Biochemist: The target is a DUF982 domain-containing protein from Rhizobium: MNQERVEFSEFILWEVPVFIRIGSGVRETIDGPREALEHLLNRWPAERGQQYESAKAACRLSVQHYGSLEEARDSFLSAAREAGVLA

The starting minibinder is: MSLAEEIIARIRRLKRRLRHADSAERIRLLAQMVRALERLIREGDLSEEEREEVREVLANTRRVLRKERARRAAEEAAAGQ

Predicted complex (target, then binder):
Amino acid sequence: MNQERVEFSEFILWEVPVFIRIGSGVRETIDGPREALEHLLNRWPAERGQQYESAKAACRLSVQHYGSLEEARDSFLSAAREAGVLA
Amino acid sequence: MSLAEEIIARIRRLKRRLRHADSAERIRLLAQMVRALERLIREGDLSEEEREEVREVLANTRRVLRKERARRAAEEAAAGQ
Repeated sequence: MNQERVEFSEFILWEVPVFIRIGSGVRETIDGPREALEHLLNRWPAERGQQYESAKAACRLSVQHYGSLEEARDSFLSAAREAGVLA
Repeated sequence: MSLAEEIIARIRRLKRRLRHADSAERIRLLAQMVRALERLIREGDLSEEEREEVREVLANTRRVLRKERARRAAEEAAAGQ
């Protein structure tokens, strides 16, 4: 809704993306925590463990500029490995 | 809408398209993002603080584009002729 000003950090990309494939879909390239969070919230496999919850938290913090970009990537990578979607 | 706001909206749309793009399209999109970021710095009437932030994004985007181009070139070389 109301944003105080444009946060240009929203455009920072992970220099090493995470590649995933969910179900029979195409391989997707995940370039940052906002994209990762959208997958975690909306498209993730139903079997969800501790790494899934940690990745959601880390990606939320990174999107809100309160958390590390690299920690969010590492957490998402771990969640992708846990869920078996790492491609 | 200001010119800066228009360019920022374009960058946001380009970034959104990366999600499902194949390698060739990713290179085209990243290149367009670089040019838009350059234009934003040059023409966006940004404060010095905003300009420095955009320079950081531009440097990041250039690095990502370079790595994407290198990955594609390596894949083509490995495929042989």

Every structure and binding effect we discuss is computed rather than measured.

The first step is I11→E in the binder's helix 1. Is the predicted effect on affinity positive, negative, or null?

Structural biologist: Strongly negative. Binder I11 rests against target F11, and with glutamate there, no reliable bound arrangement emerges. Burying a charge against an aromatic ring is probably too costly. The starting design remains the baseline.

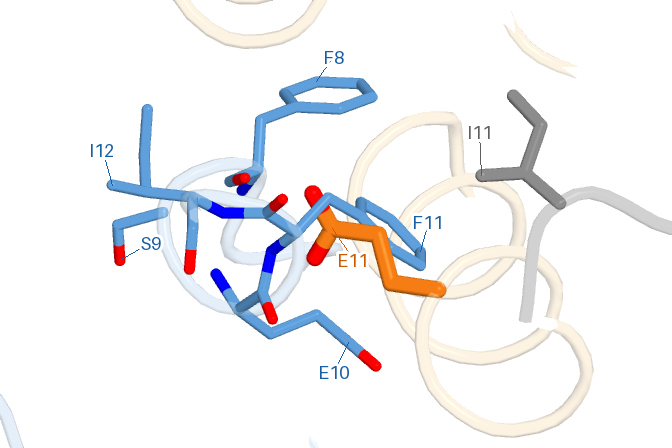
I11→E overlaid on the baseline pose, with the old side chain gray, the new one orange, and target residues F8 through I12 blue. In every panel, a dashed line is a polar contact in that particular model; the text follows the consensus of the predictions, so the two can differ.

Biochemist: How would you classify the modelled effect of V57→W, in helix 3: enhancing, neutral, or detrimental?

Structural biologist: Detrimental, so valine stays. It touches target F8, F11 and I12. Tryptophan keeps those partners and reaches V6, but binder I8, E50 and V54 all lose contact with target F8. The large ring seems to disrupt its neighbours' packing.

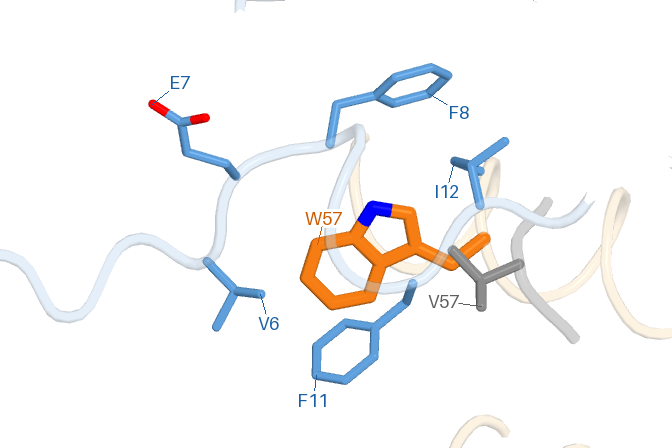
V57→W beside target V6, F8, F11 and I12.

Biochemist: Would V57→K be expected to help or hurt the interaction?

Structural biologist: Hurt, badly, and it is dropped. The binder can no longer be placed with confidence. Lysine likely brings its charge into the nonpolar patch of target F8, F11 and I12, where it would have to shed water.

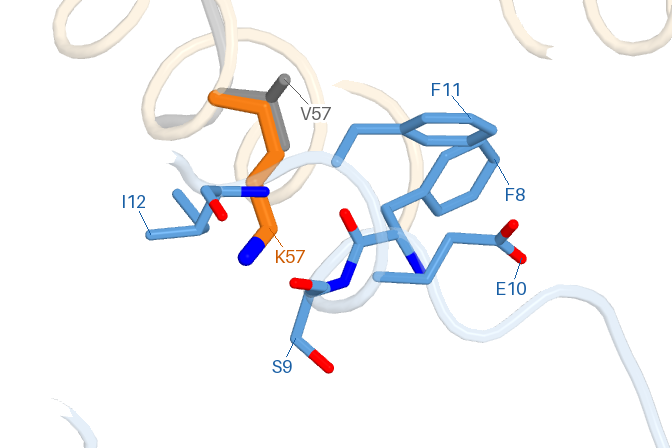
V57→K overlaid on the baseline pose, near target F8, F11 and I12.

Biochemist: Can N60→E, also in helix 3, out-bind the baseline in the predictions?

Structural biologist: No, it falls short, so asparagine stays. Both side chains touch target I12, but glutamate loses the hydrogen bond to the backbone of target L13 and sits close to target E15. The missing bond and the like charges may both contribute.

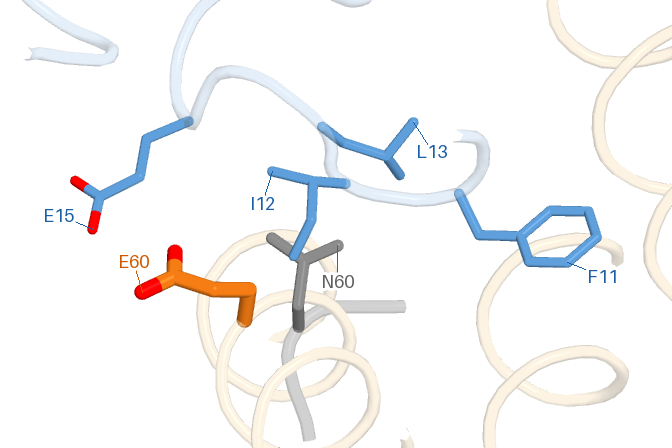
N60→E with target I12, L13 and E15.

Biochemist: Is the computed effect of L40→P, in helix 2, positive, negative, or null?

Structural biologist: Essentially null, and leucine is retained. It only grazes target F8, and proline makes no lasting contact. Binder H20 gains target E28, while binder E50 loses target F8. Proline often disrupts helices, but no clear penalty shows here.

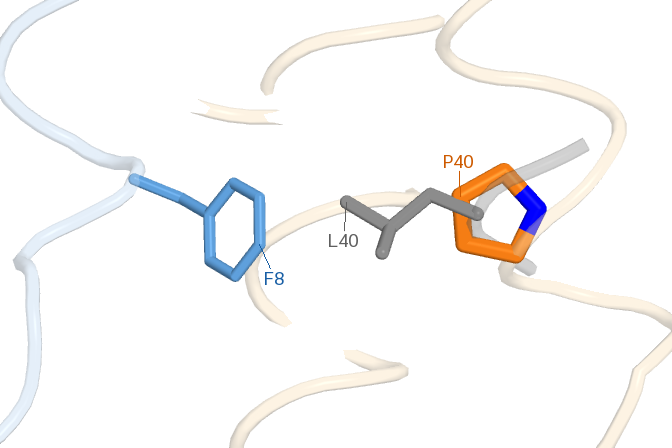
L40→P near target F8.

Biochemist: Is L18→Q, in helix 1, predicted to be enhancing, neutral, or detrimental?

Structural biologist: Neutral, so the baseline stands. Leucine brushes target L13, T29 and D31, and glutamine still brushes T29 and D31. The salt bridge to target D31 passes from binder R26 to binder K15. This peripheral site apparently tolerates an uncharged polar group.

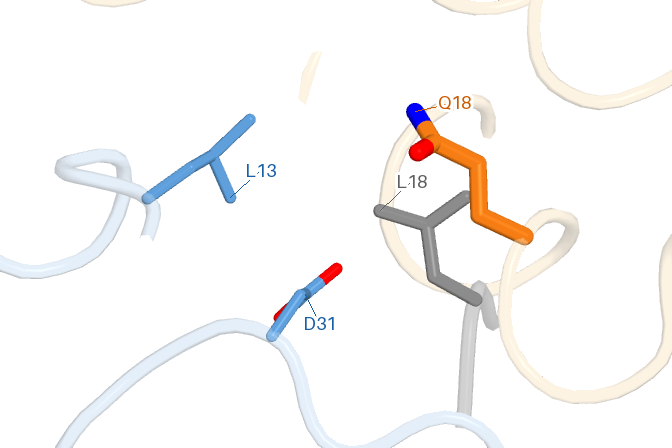
L18→Q beside target L13 and D31.

Biochemist: Would V64→Y, in helix 3, help or hurt modelled binding?

Structural biologist: Hurt, by a wide margin, and it is discarded. Valine lies against target L13 and E15. Tyrosine keeps L13, reaches W14 and hydrogen-bonds to D31, but both it and binder R63 give up packing against target E15. The ring may be too large to sit where valine does, and its new contacts evidently don't compensate.

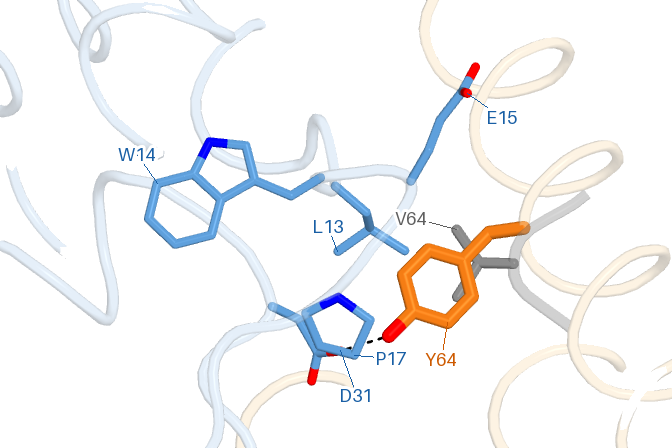
V64→Y among target L13, W14, E15 and D31.

Biochemist: Is R26→D, in helix 2, expected to out-bind the baseline?

Structural biologist: No, it falls far short and is set aside. Arginine forms a salt bridge with target D31, whereas the aspartate variant yields no convincing complex. Repulsion between the acidic side chains is a plausible cause.

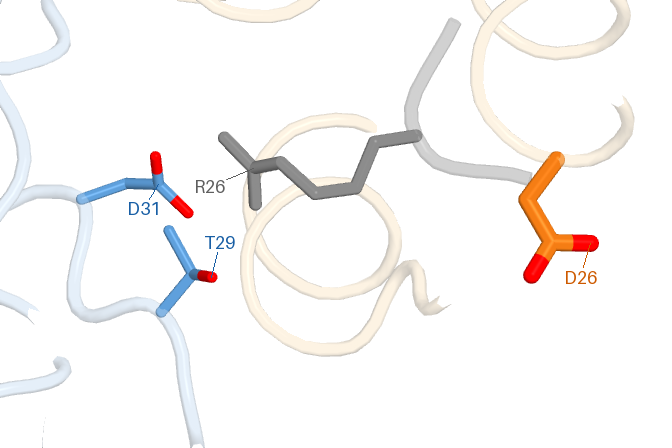
R26→D overlaid on the baseline pose, near target T29 and D31.

Biochemist: The next step pairs I8→F in helix 1 with R26→L. Is the predicted effect positive, negative, or null?

Structural biologist: Very negative, so neither is kept. In the baseline, binder I8 nestles against target V6, F8 and F11, and binder R26 pairs with target D31. The variant has no dependable docking position. Crowding by phenylalanine is possible, but the edits' effects can't be separated.

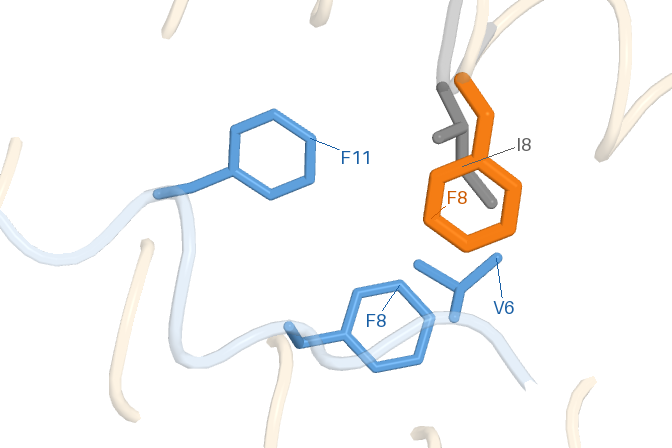
I8→F overlaid on the baseline pose, near target V6, F8 and F11.

Biochemist: How do the predictions classify R26→F alone: enhancing, neutral, or detrimental?

Structural biologist: Enhancing, and it becomes the baseline. Phenylalanine trades the salt bridge with target D31 for packing against target T29. Binder K15 takes over D31, losing its hydrogen bond to the backbone of target E10. Binder R19 also pairs with target E35, and binder H20 meets target E28. The ring may suit threonine's methyl group while other basic residues satisfy the nearby acids.

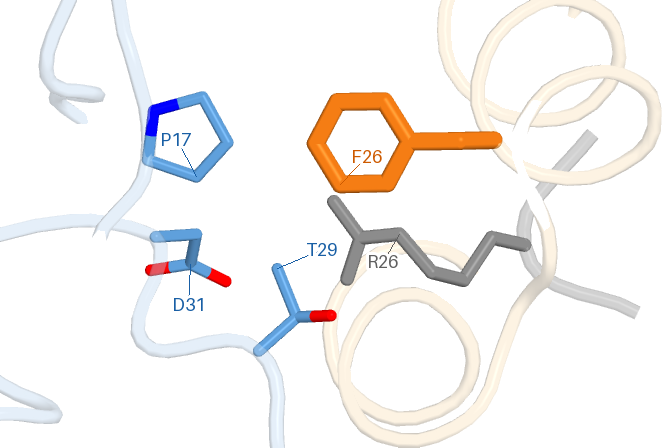
R26→F with target P17, T29 and D31.

Biochemist: Would L18→K, together with E53→F in helix 3, help or hurt predicted binding?

Structural biologist: Hurt, severely, and both are dropped. In this baseline, binder L18 touches target D31, while binder E53 forms a salt bridge with target R5 and leans on target F8. The variant has no trustworthy placement. Losing that bridge could matter, though neither edit is isolated.

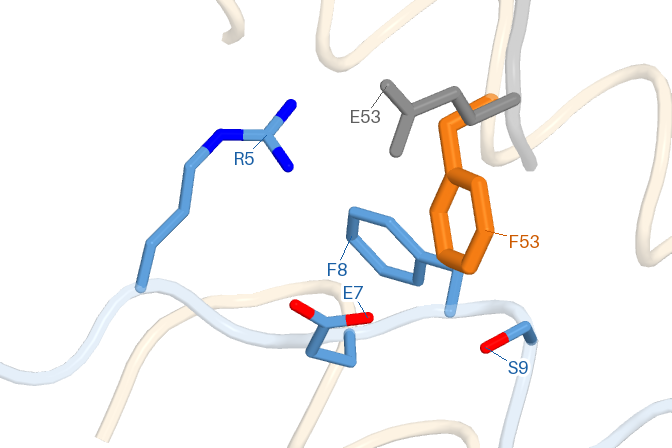
E53→F overlaid on the baseline pose, near target R5 and F8.

Biochemist: Can a variant with E56→I and K67→R, both in helix 3, out-bind the baseline?

Structural biologist: Yes, it is predicted to, and both carry forward. Position 56 still skims target I12 and now skims Y66 too. Arginine keeps lysine's packing against target E15 and V16, without the E15 salt bridge, and binder K15 gains packing against target D31. Isoleucine may suit its nonpolar neighbours better, but these small changes don't single out either edit.

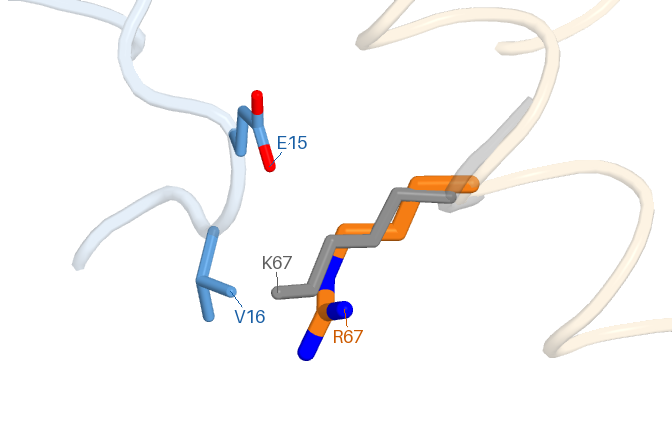
K67→R beside target E15 and V16.

Biochemist: Is the modelled effect of R12→E, in helix 1, positive, negative, or null?

Structural biologist: Sharply negative, so arginine stays. It forms a salt bridge with target E10 and lies against target F11. With glutamate, the binding mode becomes uncertain, probably because attraction to E10 turns into repulsion.

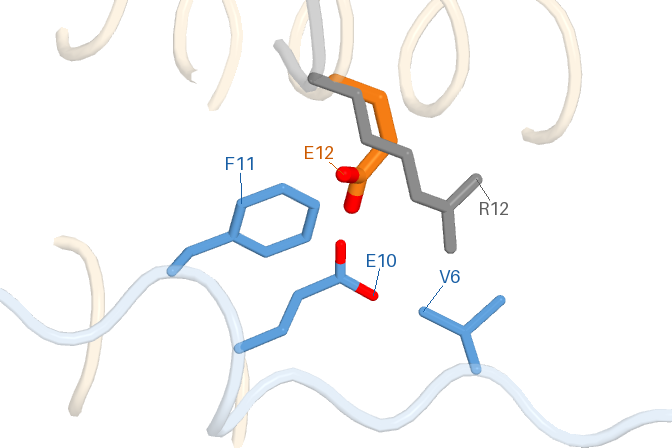
R12→E overlaid on the baseline pose, near target E10 and F11.

Biochemist: For computed affinity, is R67→A enhancing, neutral, or detrimental?

Structural biologist: Neutral, and the baseline keeps arginine. Alanine still touches target E15 but loses V16. Binder R63 loses its salt bridge to E15 and binder V64 its packing there, while binder R71 gains a hydrogen bond to that residue's backbone. A long side chain at 67 appears dispensable.

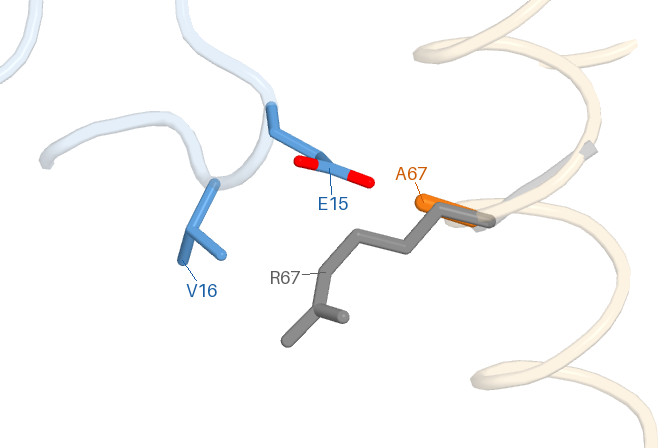
R67→A beside target E15 and V16.

Biochemist: Would V64→I be expected to help or hurt?

Structural biologist: Help, and it joins the baseline. Isoleucine keeps valine's partners, target L13 and E15. Binder K15 regains its hydrogen bond to the backbone of target E10 and settles against E10 and L13, though some packing against target D31 and E28 is lost. An extra carbon plausibly improves the fit without tyrosine's bulk.

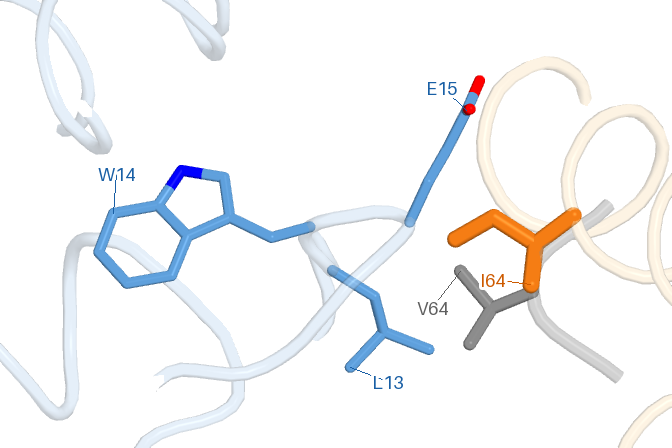
V64→I with target L13, W14 and E15.

Biochemist: Can I11→A out-bind the baseline in the predictions?

Structural biologist: No, it falls far behind, so isoleucine stays. Alanine hardly reaches target F11, and the binder shifts. Binder E53 leaves target R5 and Y66 for F8. Isoleucine's nonpolar bulk against F11 seems to hold the wider interface in position.

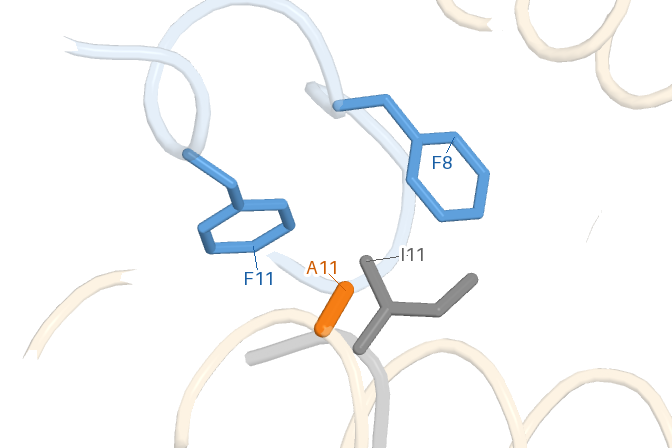
I11→A near target F8 and F11, with the old binder overlaid on the new pose.

Biochemist: Which design comes out best overall?

Structural biologist: The one carrying R26→F, E56→I, V64→I and K67→R. It is predicted to bind far better than the start, with a confidently modelled interface. Its sequence is: MSLAEEIIARIRRLKRRLRHADSAEFIRLLAQMVRALERLIREGDLSEEEREEVRIVLANTRRILRRERARRAAEEAAAGQ

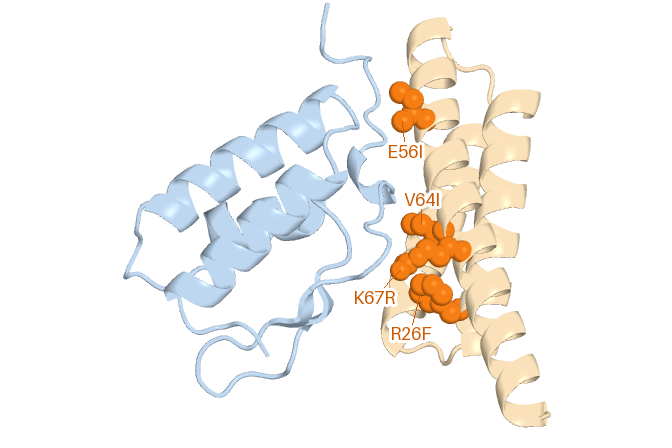
The final complex, with the target pale blue, the binder pale orange, and side chains that differ from the start as orange spheres.

Biochemist: What does this target want from a binder?

Structural biologist: The predictions favor a closely fitted aliphatic core, with binder I8, I11, V54 and V57 covering the patch formed by target F8, F11 and I12, and isoleucine at 64 against target L13 and E15.

Around that core, they favor complementary polar groups: binder R12 for target E10, binder K15 for target D31, binder E53 for target R5 and Y66, and binder N60 for the backbone of target L13. Phenylalanine is preferred to arginine at binder position 26, while I56 and R67 are supported as an improvement only together.

They argue against putting charge at binder positions 11 or 57, acids at 12, 26 or 60, and large rings at 57 or 64, and against trimming position 11 to alanine. A side chain that reaches more of the target can still fit it less well.